Student: What catches my eye on this target, an archaeal RNA 2',3'-cyclic phosphodiesterase, is a phenylalanine on a strand of the binding site, with charged residues close by. Here are the two starting sequences.
Target: MRVFIAMDIKSNAIKDNIIKKQKDILANINAKPIKAEQLHFTLMFLGEISDAMLESIKEKLNEIKFKPINVKYKGVGAFPNTRSARIIWIGVDEESSKELKKIAKMIEDKLASLGFTTDKEFTPHITILRVKNKVNCNNIISDEEFGEEILDEIKVKKSELRPSGPVYSDLFTIHAS
Starting binder: MSEEIKELYEDLDEFLKESGEYGVDDEMQEFLKKAKSKAKSKEDLFNRILNLHNQRYGPFEGEDYDKFRALLKR

Tutor: That phenylalanine is the target's F45. In the starting model, the binder's N51 and N54, both on helix 3, pack on it. Around it lie the target's R2, E48, R86, D119 and K120, so a binder here meets a greasy patch ringed by charges. Everything we say about structure or binding comes from computer predictions; none of it has been measured.

Student: The first design changes a loop tyrosine, a helix 2 lysine and a loop glutamate. Does Y22N/K34Y/E61N improve binding to the target?

Tutor: No, it's predicted to be roughly neutral, so the start remains the parent. Y22 packs on the target's P80, R86 and K134; N22 keeps R86, and its backbone hydrogen-bonds to S84. Y34 gains packing on K120, where K34 only grazes D119. N61 loses E61's salt bridge with R130. Gains and losses may simply offset each other, though the design can't separate them.

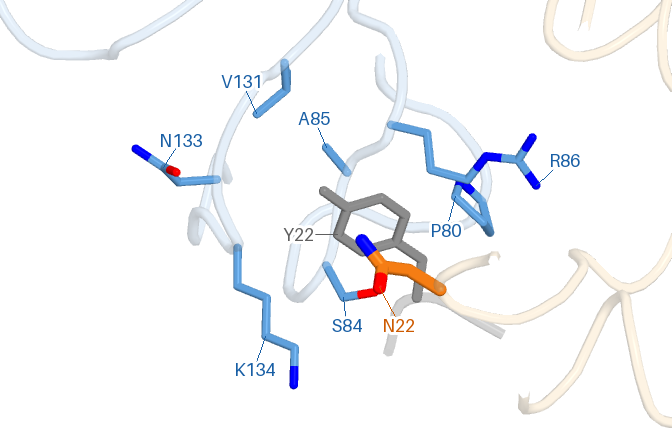
Close-up of Y22N, with the old side chain in gray, the new one in orange, and target residues including P80, R86 and K134 in blue. Throughout, dashed lines are the polar contacts of just the one model drawn; the description keeps to bonds found in a majority of the models.

Student: Next, helix 3 gets a glutamate and helix 4 a lysine. When comparing with the parent, could you kindly tell me if the N54E/G62K version has improved binding to the target?

Tutor: Yes, predicted binding improves, and this design becomes the parent. N54 only packs on F45; E54 still does, and adds a salt bridge with the target's R2. K62 packs on L161, R162 and P163, where G62 has no steady contact. The likely reason is that a negative side chain suits R2, but the whole pose shifts as well, so neither substitution can claim the credit.

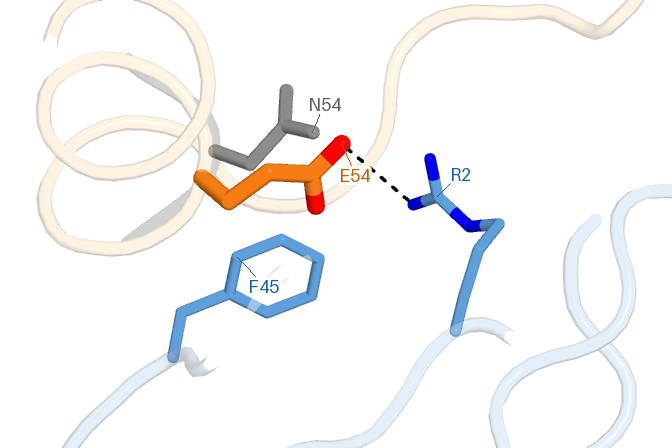
Close-up of N54E beside the target's R2 and F45.

Student: Both substitutions in the next design are on helix 4. Is Y65L/R69H something I'd regret ordering, binding-wise?

Tutor: Probably; predicted binding gets worse, and the parent stays. Y65 packs on R2 and L161 and hydrogen-bonds to E48, while L65 just brushes L161. R69 has a salt bridge with E48, and H69 holds nothing steadily. My inference is that E48 loses its polar partners, since leucine can't hydrogen-bond through its side chain. The two losses come together, so I can't rank them.

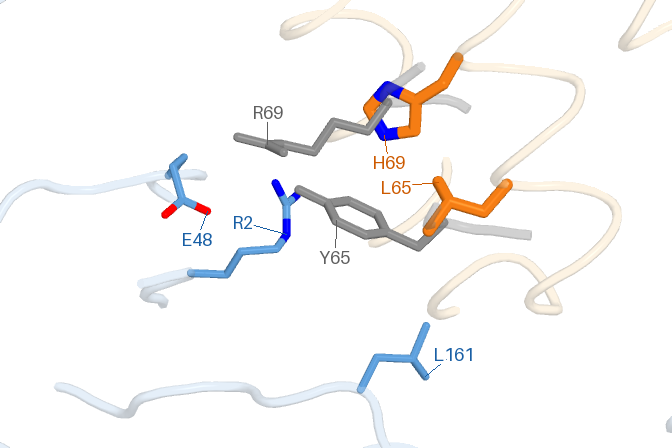
Close-up of Y65L and R69H beside the target's R2, E48 and L161.

Student: Now helix 1 gets an aspartate and a loop proline becomes methionine. Does S19D/P59M improve binding to the target?

Tutor: No, it makes predicted binding much worse, and the parent stays. Position 19 has no steady target contact before or after. P59 packs on R130, L161 and P166; M59 keeps P166 but turns to F4, F45, S159 and Y168. R69 also loses E48. Methionine touches plenty of greasy surface, so contacts at this position alone don't explain the drop. Perhaps the flexible side chain disturbs the fit nearby.

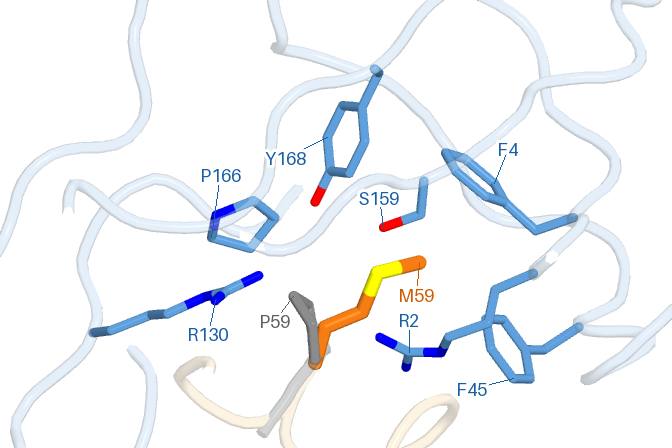
Close-up of P59M, with target residues including F45, R130 and P166.

Student: Two helix 3 positions change next. When comparing with the parent, could you kindly tell me if the L50K/R56I version has improved binding to the target?

Tutor: No, predicted binding declines sharply, and the parent stays. L50 packs on F45 and R56 on F79, but the model of the new design settles on no reliable placement, so there are no new contacts to read. A charged lysine is a poor match for F45, which may contribute. What isoleucine does at 56 can't be told apart from that.

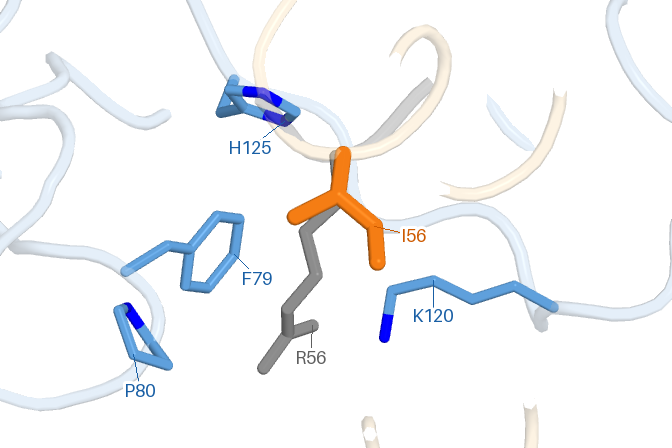
Close-up of R56I beside the target's F79, P80, K120 and H125.

Student: This one puts a lysine on helix 2 and a proline in helix 3. Is A35K/L52P something I'd regret ordering, binding-wise?

Tutor: Probably; predicted binding gets much worse, and the parent stays. K35 actually gains a salt bridge with the target's D119, which A35 only packs on. But L52 packs on D119 and K120, and P52 has no steady contact. R48 loses its salt bridge with D119, and L50 its packing on F45. Proline tends to disrupt helices, which may be why its neighbors suffer.

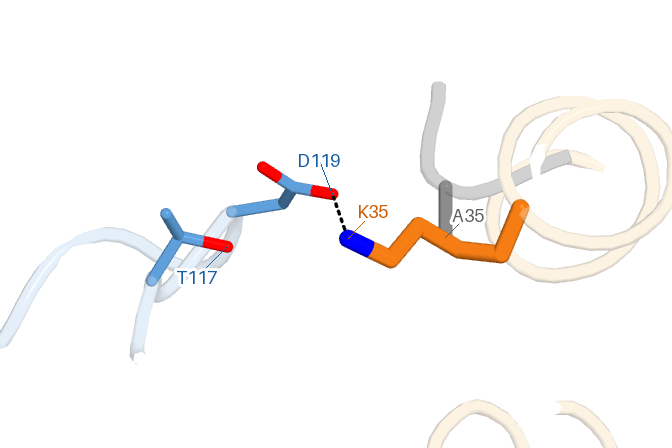
Close-up of A35K beside the target's T117 and D119.

Student: Position 52 again, with a helix 4 change. Does L52M/R69N improve binding to the target?

Tutor: No, it makes predicted binding worse, and the parent stays. M52 still packs on K120 but leaves D119. N69 has no steady contact, so R69's salt bridge with E48 is gone. E27 picks up a salt bridge with K120, apparently not enough to compensate. Asparagine carries no charge to pair with E48, a plausible part of the cost, but the design doesn't isolate it.

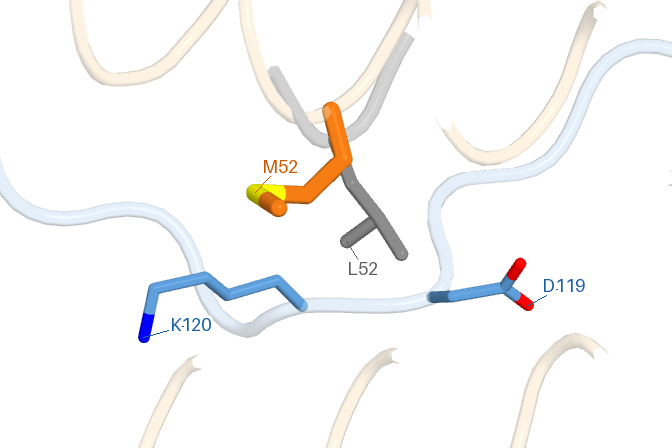
Close-up of L52M beside the target's D119 and K120.

Student: Now a charge reversal on helix 3, plus leucine at the loop proline. When comparing with the parent, could you kindly tell me if the E54R/P59L version has improved binding to the target?

Tutor: No, predicted binding declines sharply, and the parent stays. E54 has the salt bridge with R2 and packs on F45; P59 packs on R130, L161 and P166. The new design has no dependable predicted pose, so neither replacement can be read. An arginine facing the target's R2 would put like charges together, a likely problem, though P59L may share the blame.

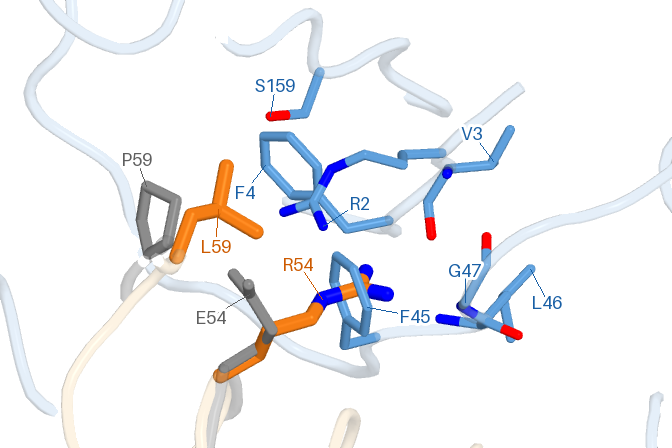
Close-up of P59L and E54R, the variant laid onto the earlier design's pose, with target residues including R2 and F45.

Student: Helix 2 and helix 3 each trade a long charged side chain for a neutral one. Is K38Q/R56S something I'd regret ordering, binding-wise?

Tutor: Probably; predicted binding gets worse, and the parent stays. K38 has a salt bridge with D119, and Q38 hardly reaches it. R56 packs on F79, while S56 makes only faint contact with F79, I87 and K120. The inference is that D119 misses its positive partner and the small serine covers too little, with the shares unknown.

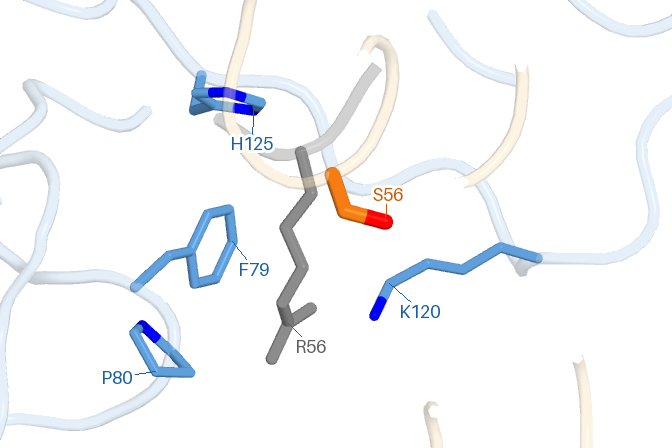
Close-up of R56S beside the target's F79, P80, K120 and H125.

Student: Next, tyrosine goes in at 56 and comes out at 65. Does R56Y/Y65L improve binding to the target?

Tutor: No, it makes predicted binding much worse, and the parent stays. R56 packs on F79; Y65 packs on R2 and L161 and hydrogen-bonds to E48. No trustworthy pose emerges for the new design, so the contacts can't say what Y56 does. Losing Y65's hydrogen bond is one plausible cost, because Y65L also appears in the earlier, weaker helix 4 design.

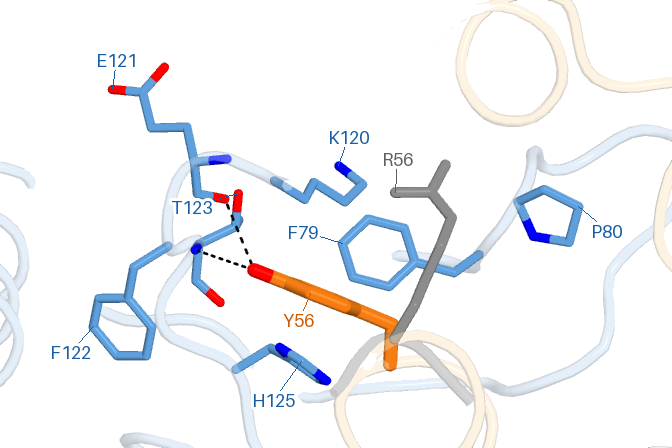
Close-up of R56Y, with target residues including F79, P80 and K120.

Student: Positions 38 and 56 come back, now as arginine and leucine. When comparing with the parent, could you kindly tell me if the K38R/R56L version has improved binding to the target?

Tutor: Yes, predicted binding improves, and this design becomes the parent. R38 keeps the salt bridge with D119 and adds a side-chain hydrogen bond to the backbone of T118. L56 packs on K120 instead of F79. On helix 3, N47 also gains a hydrogen bond to the backbone of E48. Keeping the positive charge by D119 probably helps, but the credit is shared. The contacts don't show why leucine fits here when the isoleucine design fails; that one also carries L50K.

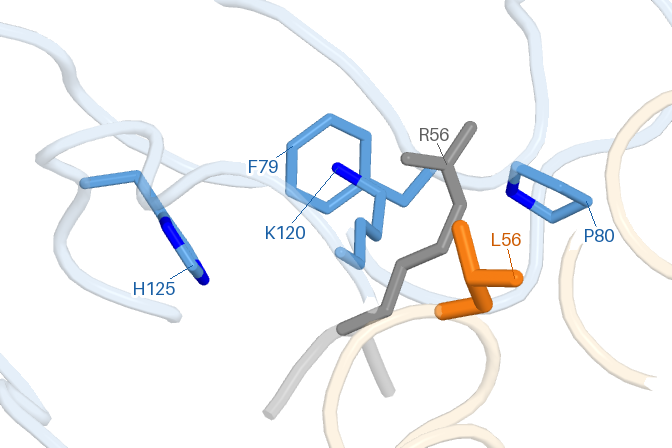
Close-up of R56L beside the target's F79, P80, K120 and H125.

Student: Three helices change in this one. Is F31Y/Q55D/R69F something I'd regret ordering, binding-wise?

Tutor: No, predicted binding improves, and this design becomes the parent. Y31 keeps F31's packing on D119 and K120. Q55 packs on F45 and K120; D55 stays on F45 and forms a salt bridge with K120. F69 gives up R69's salt bridge with E48 but still packs on it. The new opposite-charge pair at K120 is a reasonable explanation, though three substitutions arrive together.

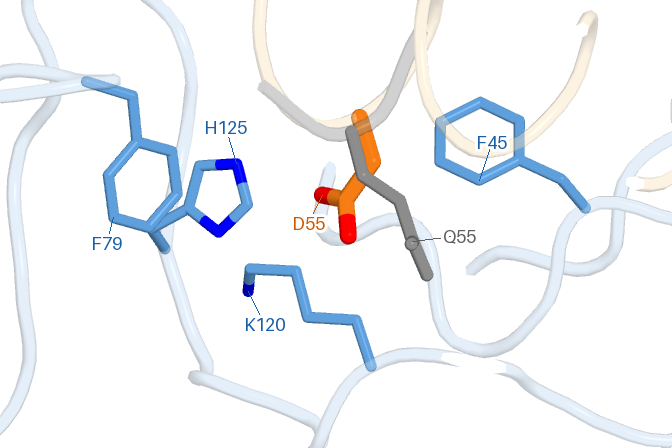
Close-up of Q55D beside the target's F45, F79, K120 and H125.

Student: Now the loop tyrosine becomes lysine, and two helix 3 leucines change. Does Y22K/L50P/L52N improve binding to the target?

Tutor: No, it makes predicted binding much worse, and the parent stays. In the parent, Y22 packs on R86, N133 and K134, and its side chain hydrogen-bonds to the backbone of N133 and K134. L50 packs on R2 and L52 on D119. The model can't place the new design reliably. Lysine near R86 and K134 adds positive charge to positive charge, and a proline in helix 3 is risky too; the blame can't be divided.

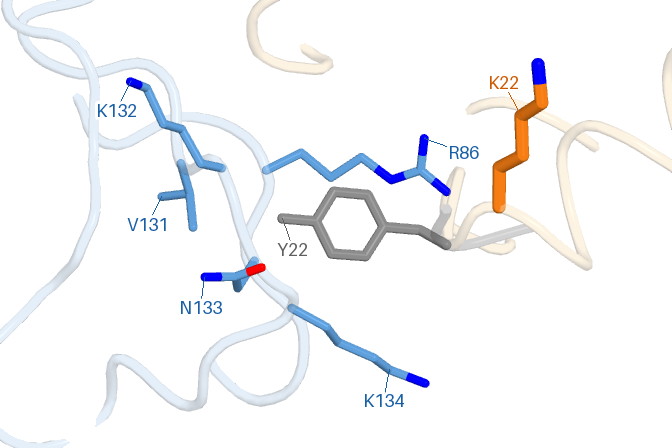
Close-up of Y22K, the variant laid onto the earlier design's pose, with target residues including R86, N133 and K134.

Student: Histidine at 22 this time, with leucine at a loop phenylalanine. When comparing with the parent, could you kindly tell me if the Y22H/F60L version has improved binding to the target?

Tutor: No, predicted binding declines, and the parent stays. H22 keeps most of what Y22 does: it packs on R86 and N133 and hydrogen-bonds to N133 and K134, losing only the packing on K134. Position 60 grazes L161 either way, and N47 stops packing on E48. These small changes don't clearly explain the decline.

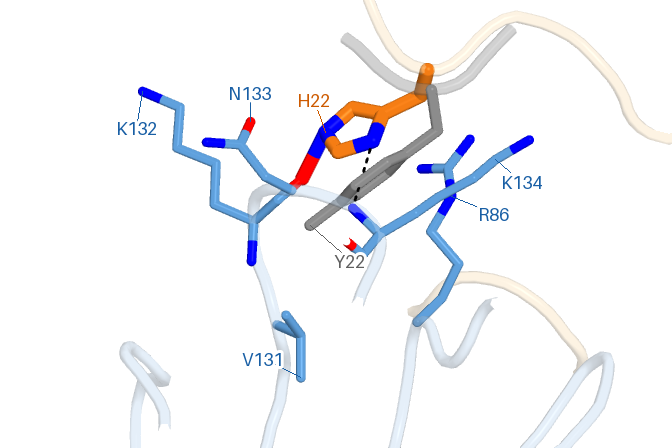
Close-up of Y22H, with target residues including R86, N133 and K134.

Student: Three contact residues on helices 3 and 4 are replaced next. Is R48Q/Y57M/K62Q something I'd regret ordering, binding-wise?

Tutor: Probably; predicted binding gets much worse, and the parent stays. R48 has a salt bridge with D119 and a hydrogen bond to T117, Y57 packs on P80 and R86, and K62 packs on L161, R162 and P163. The new design yields no convincing pose. Glutamine can't supply R48's charge to D119, a likely cost, but all three positions change at once.

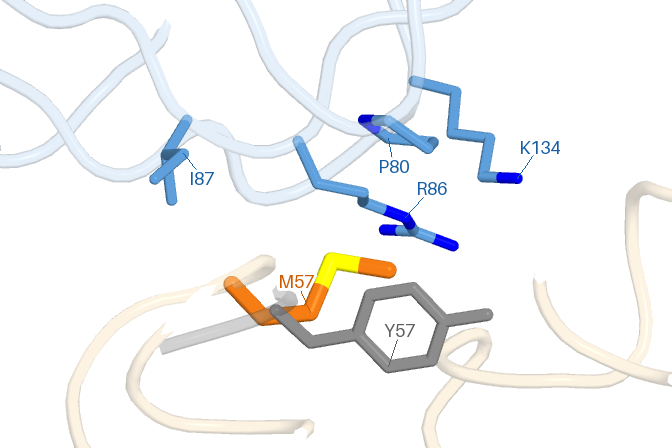
Close-up of Y57M beside the target's P80, R86, I87 and K134.

Student: Histidine at 22 returns with a different companion on helix 1. Does S19N/Y22H improve binding to the target?

Tutor: No, it's predicted to be roughly neutral, so the parent stays. Position 19 has no steady target contact before or after. H22 packs on R86, N133 and K134, and hydrogen-bonds to R86 and to the backbone of K132 and K134. Histidine, also aromatic and polar, seems an adequate stand-in for tyrosine. That hints that F60L matters in the weaker histidine design, without proving it.

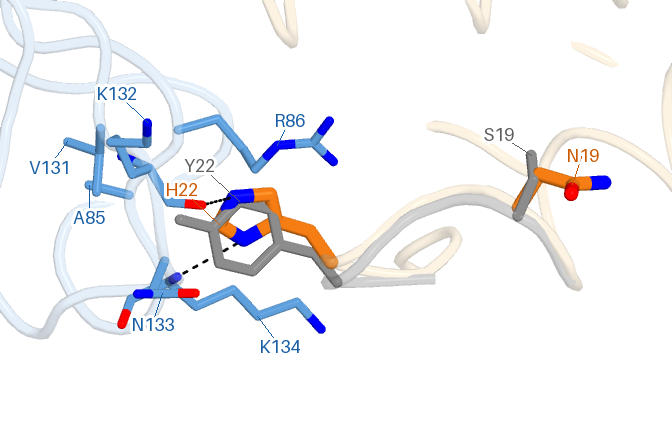
Close-up of Y22H and S19N, with target residues including R86, N133 and K134.

Student: And a design with three new aromatics on helices 2 and 3. When comparing with the parent, could you kindly tell me if the R38Y/E54F/L56Y version has improved binding to the target?

Tutor: No, predicted binding declines sharply, and the parent stays. R38 has the salt bridge with D119 and hydrogen bonds around T117 and T118; Y38 barely meets D119. E54 loses both R2 and F45, with F54 only skimming T42. Y56 swaps F79 for P80 and keeps K120. Aromatic rings can't replace the two lost charges, which is probably the main cost, though the design doesn't test them separately.

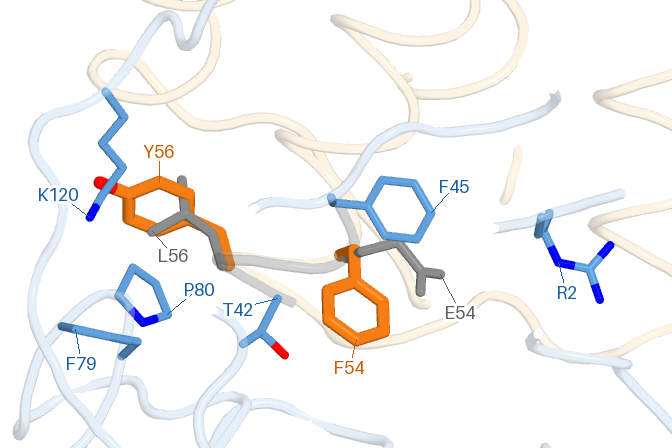
Close-up of L56Y and E54F, with target residues including R2, F45, F79 and K120.

Student: So which design finishes as the best?

Tutor: The one from F31Y/Q55D/R69F, which also carries N54E, G62K, K38R and R56L. It is predicted to bind far better than the start, with a confident interface, though whether it really binds is unknown.
Final binder: MSEEIKELYEDLDEFLKESGEYGVDDEMQEYLKKAKSRAKSKEDLFNRILNLHEDLYGPFEKEDYDKFFALLKR

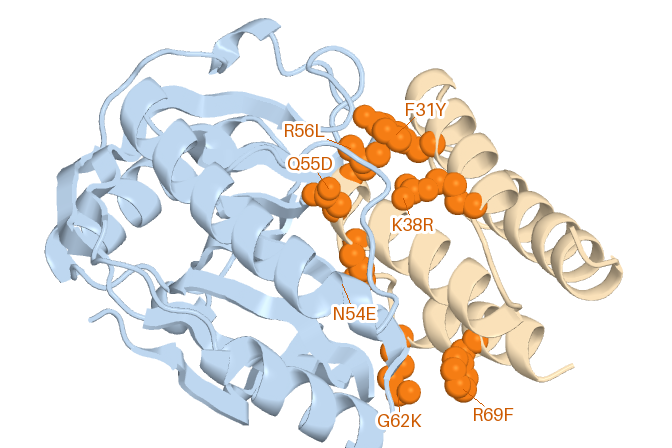
The whole final complex, with the target in pale blue, the binder in pale orange, and the side chains that differ from the start as orange spheres.

Student: What does this target want from a binder, then?

Tutor: The predictions favor matching its charges around a well-packed center. By D119, they favor positive side chains at 38 and 48: arginine or lysine at 38 does better than designs with glutamine or tyrosine, while 48 is tested only alongside other changes. By R2, they favor glutamate at 54, and both designs that replace it fall far behind. Aspartate at 55 suits K120.

Near E48, keep tyrosine at 65, since both leucine designs lose ground. At 69, phenylalanine sits in an improved design, so the salt bridge there isn't essential, while the histidine and asparagine designs do worse. In the center, N51 packs on F45 and hydrogen-bonds to the backbone of F45 and G47, though no design tests it. Keep leucine at 50, 52 and 56; avoid proline within helix 3, and serine or tyrosine at 56.

At the edges, keep proline at 59, because the methionine and leucine designs both fall sharply. Position 22 seems to accept tyrosine, asparagine or histidine, but lysine looks unwise beside R86 and K134. Y57 and K62 also look worth keeping, with less certainty, because they change only together with R48. Most of these substitutions travel in company, so treat each lesson as a predicted preference, not a proven rule.